The target is a MalT-like TPR region domain-containing protein.

Target sequence: MVSSGKKLAESARSKRRSGDNPGAVTDYTRAEAAYTLEGDKGGRAYCLRHRGDILRELGQTTEGEIRLREAERLYRQLDDPLGLANTLRCLALMRDDIAATALWLEARLLYQSLGVEAGIAEADCHLVSHSRASE

Starting nanobody, numbered sequentially along the chain: EVQLVESGGGLVQTGGSLRLSCTASGSVFNGNPAGWYRQVPGTQYELVAGILSSGTTVYEDSVKGRFTISRDNAKNTLYLQMNSLKPEDTGMYYCAGVGPGRDFASWGQGTQVTVSS

Predicted structure:
Amino acid sequence: MVSSGKKLAESARSKRRSGDNPGAVTDYTRAEAAYTLEGDKGGRAYCLRHRGDILRELGQTTEGEIRLREAERLYRQLDDPLGLANTLRCLALMRDDIAATALWLEARLLYQSLGVEAGIAEADCHLVSHSRASE
Amino acid sequence: EVQLVESGGGLVQTGGSLRLSCTASGSVFNGNPAGWYRQVPGTQYELVAGILSSGTTVYEDSVKGRFTISRDNAKNTLYLQMNSLKPEDTGMYYCAGVGPGRDFASWGQGTQVTVSS
């Protein structure tokens, strides 16, 4: 029986919400393969982003970054600013160097263009180098 | 490492205009995201204006319609045209830019803007 990429992605999301991270990664991987066969680059990018984010949370930084970078390339090709901003956020959370600042700046501008207030606030917290200057 | 140098600040009366410039020592503004931040004394930095790789511009609500961000890629320079200035625009203005390959960002040293009543 051929499952749609959407069905597998919904299963993965449900497993993640219930705390089954290994099961979620498995289902996002299967969803990604199904979306690839369907020719759905948006669905593929969605699965890669969520896989990468779960891998980041599990401490598998190298593997997570590989998946997040692939999602980034797809979201840029699709001209999907929300998907791109969310992916850049995930990449930025993996590091605390100059590269993280670059990721936060771009995400900040994308979130502003979309009116996503929570994303704006989070990015600003990471970009402000003197947030404690009032001390 | 890329250096950013802001200039063009100064003292101006309410209703006046200033044009800020930010010149990079490397190819920072050529197609990469960039922006202007400001800090009013005693407050947090806030984004004033930004420009994305697509050319899309964004503005903080209080400056929309009065400020214009632009860049000249041949000169490695980012601009902020500030019109109809108000006392609440007073602050230190910083430019920020994402470097080539999107693997670093830099902040300038800042330029002071003071708007008197």
């Amino acid at each position: 029986m051929v499952s749609s990429g959407k069905k597998l992605a919904e299963s993965a999301r449900s497993k993640r919400r219930s705390g089954d991270n290994p099961g979620a990664v498995t289902d996002y991987t299967r969803a990604e393969a199904a979306y690839t066969l369907e020719g759905d680059k948006g669905g593929r990018a969605y699965c890669l982003r969520h896989r990468g984010d779960i891998l980041r949370e599990l401490g598998q930084t190298t593997e997570g970054e590989i998946r997040l970078r692939e999602a980034e390339r797809l979201y840029r090709q699709l001209d999907d600013p929300l998907g791109l901003a969310n992916t850049l956020r995930c990449l930025a959370l993996m590091r605390d160097d100059i590269a993280a600042t670059a990721l936060w700046l771009e995400a900040r501008l994308l979130y502003q263009s979309l009116g996503v207030e929570a994303g704006i606030a989070e990015a600003d917290c990471h970009l402000v180098s003197h947030s404690r200057a009032s001390e | 490492e890329v250096q950013l140098v802001e200039s063009g600040g100064g003292l101006v009366q309410t209703g006046g205009s200033l044009r800020l410039s930010c010149t990079a020592s490397g190819s920072v503004f050529n197609g990469n995201p960039a922006g202007w931040y400001r800090q009013v004394p005693g407050t947090q930095y806030e984004l004033v204006a930004g420009i994305l790789s697509s050319g899309t511009t964004v503005y903080e609500d209080s400056v929309k319609g009065r400020f214009t961000i632009s860049r000249d890629n041949a000169k490695n320079t980012l601009y902020l045209q500030m019109n109809s200035l108000k006392p609440e625009d007073t602050g230190m203005y910083y430019c920020a830019g994402v470097g080539p390959g999107r693997d670093f960002a830099s902040w300038g040293q800042g330029t002071q803007v003071t708007v008197s009543s």

All structures and binding outcomes here are computed predictions, with no measurements behind them.

The first candidate makes the change R102S in the binder's CDR3, where R102 forms a salt bridge with target E106 and lies near the like-charged target R76. Versus the starting design, R102S is predicted to bind worse. No reliable pose emerges, and R102 stays. The salt bridge probably outweighs any repulsion from R76.

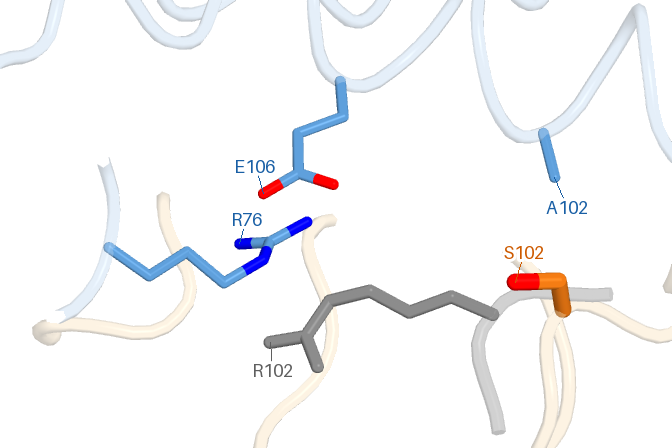
R102S overlaid on the earlier pose, with the old side chain gray, the new one orange, and target R76, A102 and E106 blue. Dashes in these pictures mark polar contacts in a single prediction; only those that persist from model to model count as bonds in the text.

A105L enlarges a CDR3 alanine that rests against target T101 and A102. This change is expected to raise affinity and is carried forward. The leucine has no stable target contact in this model, and binder R102 now approaches another positive charge, target R69, so the contacts do not explain the gain.

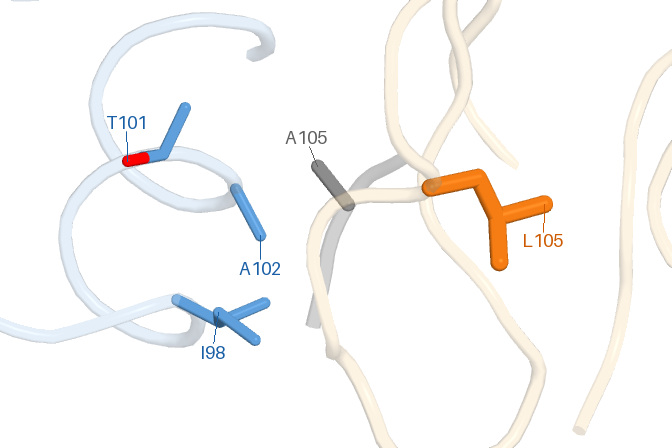
A105L beside target I98, T101 and A102.

D103N removes the charge from a CDR3 residue lying against target I98. In the prediction it seems to help binding, and it is kept. The asparagine touches the same isoleucine, which suggests that a neutral group suits this spot better, perhaps because it sheds water more easily.

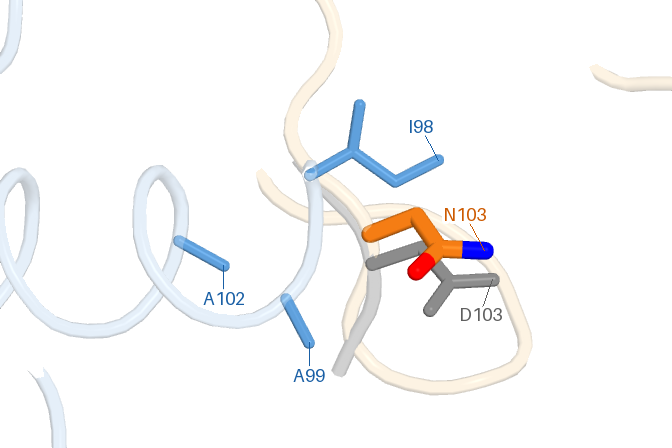
D103N beside target I98, A99 and A102.

F104H replaces a CDR3 phenylalanine that contacts target T101, A102 and L105 and shares a backbone hydrogen bond with target I98. Set against the best design so far, its computed binding is superior, and H104 is adopted. The histidine only grazes target I98, A99, T101 and A102, but backbone hydrogen bonds appear from binder N103 to target T101 and A102, and from binder L105 to target T101. The smaller ring may let the loop settle against the helix.

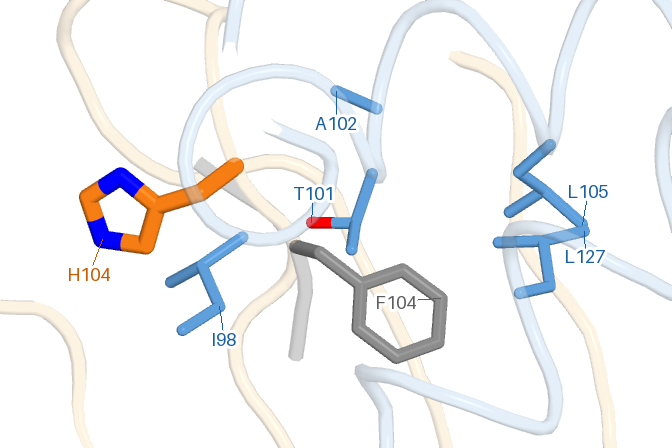
F104H among target I98, T101, A102, L105 and L127.

N103S shortens the CDR3 residue whose backbone now bonds to target T101 and A102. Should the binder carry it, affinity is predicted to hold about steady, so N103 remains. Serine only brushes target I98 through A102, and the contacts do not show why this looser fit costs so little.

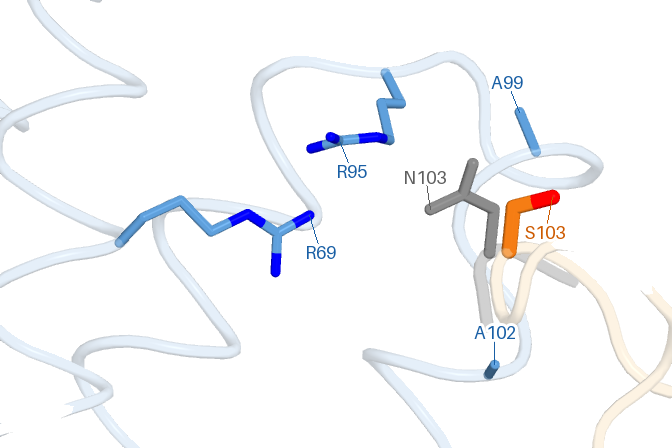
N103S near target R69, R95, A99 and A102.

G50D puts an acidic side chain on a CDR2 glycine in faint contact with target L109. For G50D, predicted binding is much lower, and the glycine stays. The complex has no dependable pose, possibly because a side chain here crowds the interface and brings charge against a nonpolar surface.

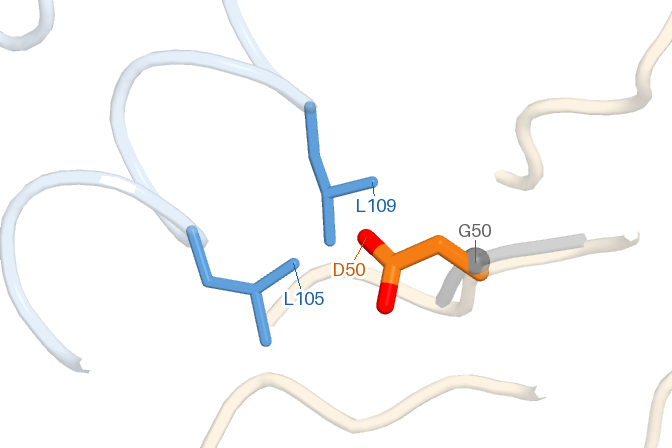
G50D overlaid on the earlier pose, near target L105 and L109.

I51F alters the next CDR2 residue, which also just skims target L109. Versus the best design so far, it is predicted to bind far worse and is dropped. No reliable pose is obtained. Since I51 hardly meets the target, the ring may instead disturb the binder's own packing.

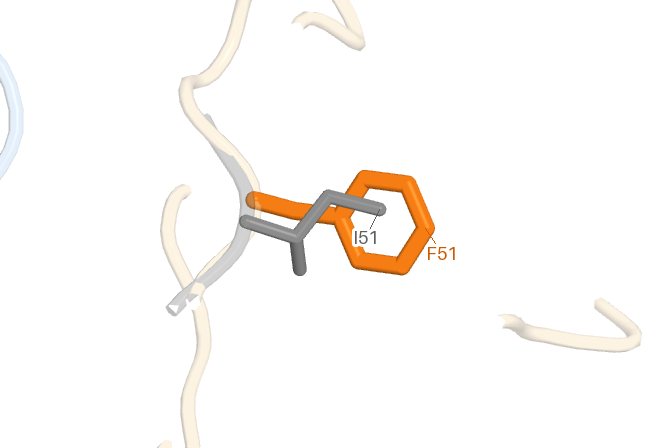
I51F in the binder, with no target residue close enough to be drawn.

V58L lengthens a CDR2 valine nestled against target L109, Q112 and S113. The change is expected to lower affinity sharply and is not kept. Leucine still meets L109 and S113 but loses Q112, and the pose shifts. Binder P33, L52 and R102 gain contacts, while the backbone hydrogen bonds from binder Y59 to target Q112 and from binder N103 to target T101 and A102 disappear. The longer side chain seems to push the binder out of register.

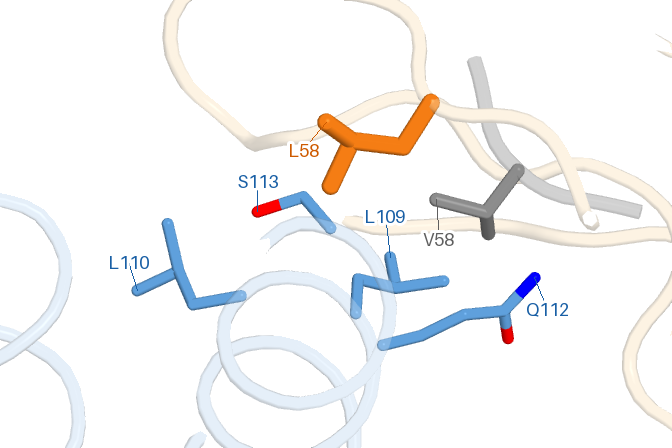
V58L beside target L109, L110, Q112 and S113.

The next candidate combines S53P in CDR2, where serine lightly touches target R76 and E106, with V98T in CDR3, where valine rests on target A102. In the model the pair seems to help binding, and both are carried forward. P53 sits against E106, and T98 keeps the A102 contact. Binder P33 also reaches target L105, and binder N103 gains a hydrogen bond to target R69. Proline may stiffen CDR2 usefully, but neither change can be credited alone.

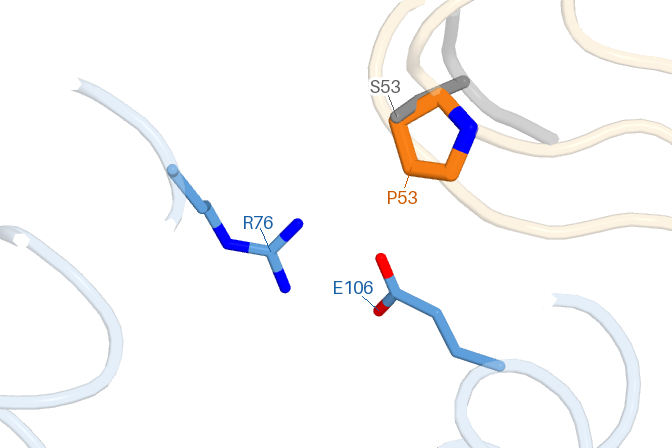
S53P beside target R76 and E106.

L52V trims a CDR2 leucine that contacts target E106, L109 and L110. Set against the best design so far, its computed binding is essentially indistinguishable, and L52 stays. Valine loses E106 but keeps both leucines, suggesting that the nonpolar contacts matter most here.

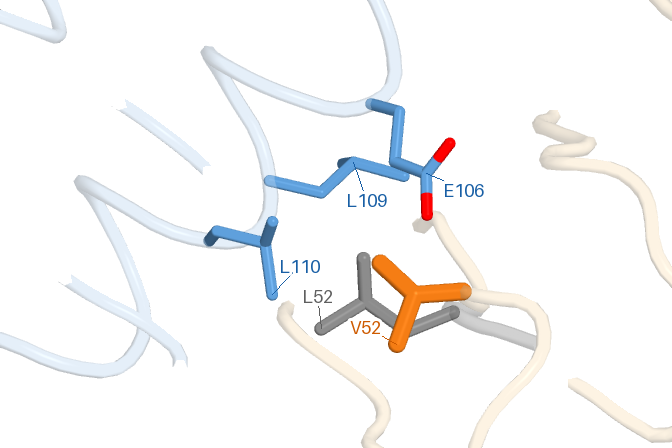
L52V beside target E106, L109 and L110.

G50W places a large aromatic group on the CDR2 glycine that grazes target L109. Should the binder carry it, predicted affinity falls steeply, so G50 is retained. The model finds no dependable pose. With both aspartate and tryptophan disfavored, lack of room is a likelier cause than charge alone.

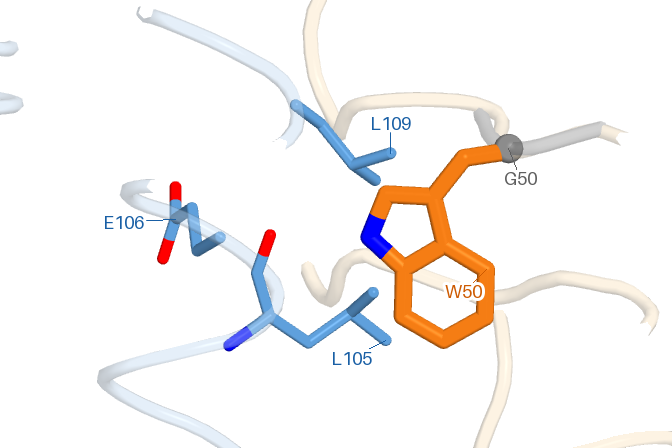
G50W overlaid on the earlier pose, near target L105, E106 and L109.

P33E exchanges a CDR1 proline lying against target L105 and E106. For P33E, modelled binding is much lower, and the proline stays. Glutamate keeps both contacts and adds target A102, but its negative charge sits close to that of E106. Repulsion is the likely cost, perhaps along with lost loop rigidity.

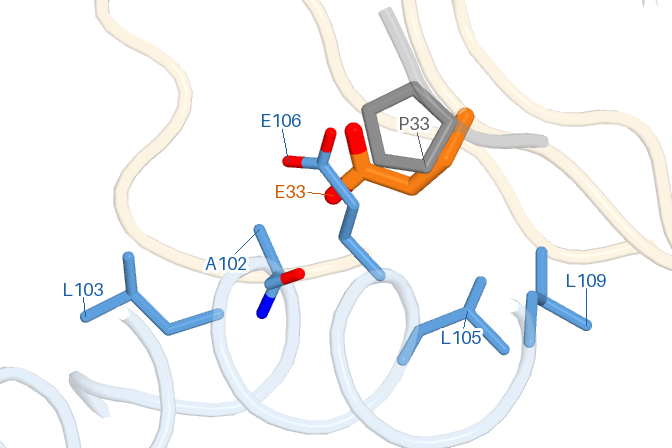
P33E among target A102, L103, L105, E106 and L109.

I51F is next tried in the design carrying P53 and T98, where binder I51 still only skims target L109. Versus the best design so far, it is predicted to bind worse and is set aside. Phenylalanine touches L109 just as lightly, while binder Y37 gains target L105 and binder V58 loses target S113. This again suggests an indirect effect on the shape of CDR2.

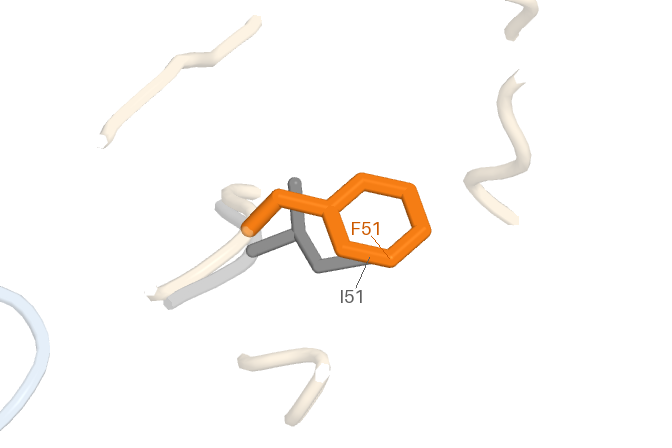
I51F, with no target residue near enough to appear.

Another candidate pairs V58Y in CDR2 with N103T in CDR3. V58 contacts target L109, Q112 and S113, while N103 touches target L103 and hydrogen-bonds to target R69, T101 and A102. Together the changes are expected to lower affinity greatly, and neither is kept. No reliable pose results. Crowding by tyrosine would agree with V58L, but threonine may contribute too.

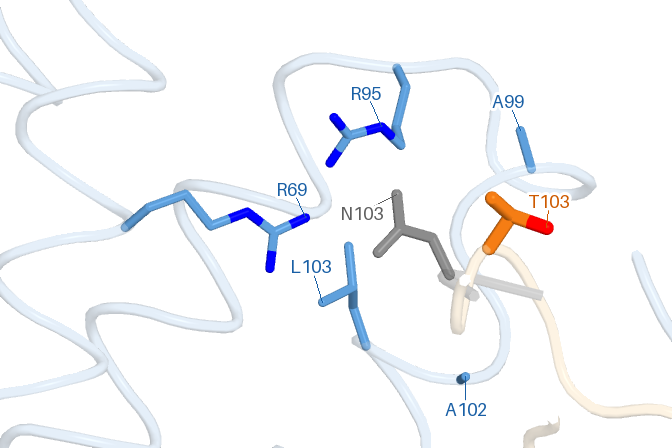
N103T overlaid on the earlier pose, near target R69, R95, A99, A102 and L103.

L105V shortens the binder's CDR3 leucine, which now lies against target T101, A102 and L105 and makes a backbone hydrogen bond to T101. In the prediction it seems to hurt binding badly, so the leucine stays. Valine keeps that bond but loses A102. Binder N103 also loses target R69 and L103, and binder H104 loses target A99, although binder L47 gains target L109. Leucine's reach probably helps seat the whole loop.

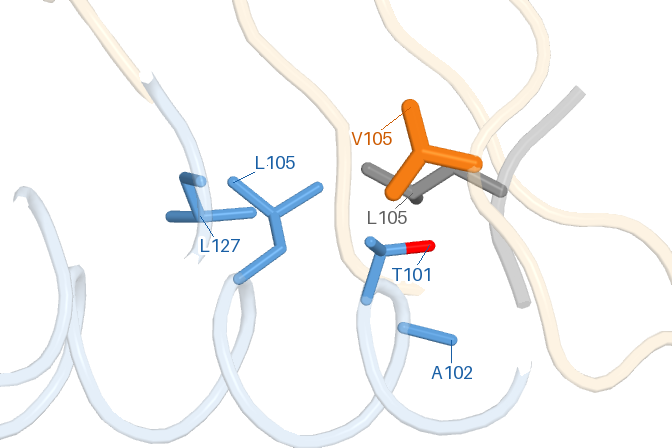
Binder L105V beside target T101, A102, L105 and L127.

A34Y, at a CDR1 alanine that brushes target L105 and L109, comes with L105K, at the CDR3 leucine resting on target T101, A102 and L105. Set against the best design so far, the pair's computed binding is far inferior, and both are discarded. The complex lacks a trustworthy pose. Tyrosine's bulk, lysine's charge on a largely nonpolar patch, or both could be responsible.

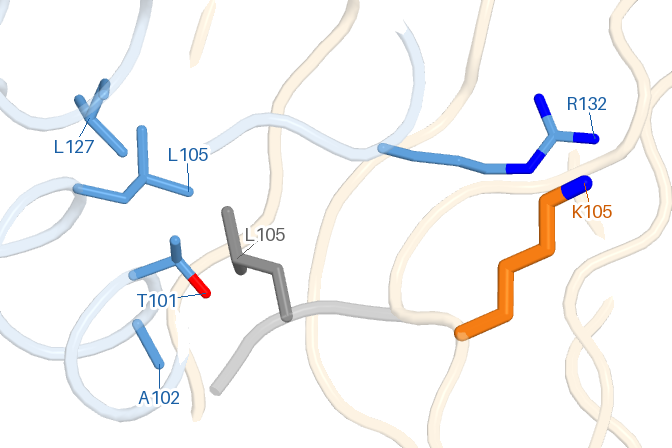
Binder L105K overlaid on the earlier pose, near target T101, A102, L105, L127 and R132.

The best design overall carries S53P, V98T, D103N, F104H and A105L. It is predicted to bind far better than the starting nanobody, with a confidently modelled interface.

Final sequence: EVQLVESGGGLVQTGGSLRLSCTASGSVFNGNPAGWYRQVPGTQYELVAGILPSGTTVYEDSVKGRFTISRDNAKNTLYLQMNSLKPEDTGMYYCAGTGPGRNHLSWGQGTQVTVSS

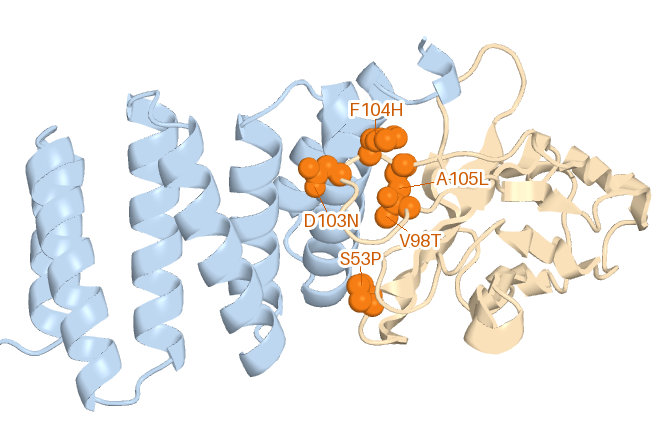
The whole final complex, with the target pale blue, the binder pale orange and the side chains that differ from the start as orange spheres.

The predictions favor a binder that fits closely along the target's helical stretch from A99 to S113. In CDR3, they favor arginine at 102, probably for its charge, a small neutral residue such as asparagine or serine at 103, histidine over phenylalanine at 104, and leucine over alanine or valine at 105. The final loop makes backbone hydrogen bonds to target T101 and A102.

Further along the helix, the models favor binder P33 against target L105 and E106, leucine or valine at binder 52 against target L109 and L110, and a compact valine at binder 58, beside the hydrogen bond from Y59 to target Q112. Binder P53 and T98 are supported only as a pair. Framework residues Q44, L47 and W107 also contact the target but remain untested. In the binder, the predictions argue against adding a side chain at 50, an aromatic ring at 51, extra bulk at 58, or a negative charge at 33, next to target E106.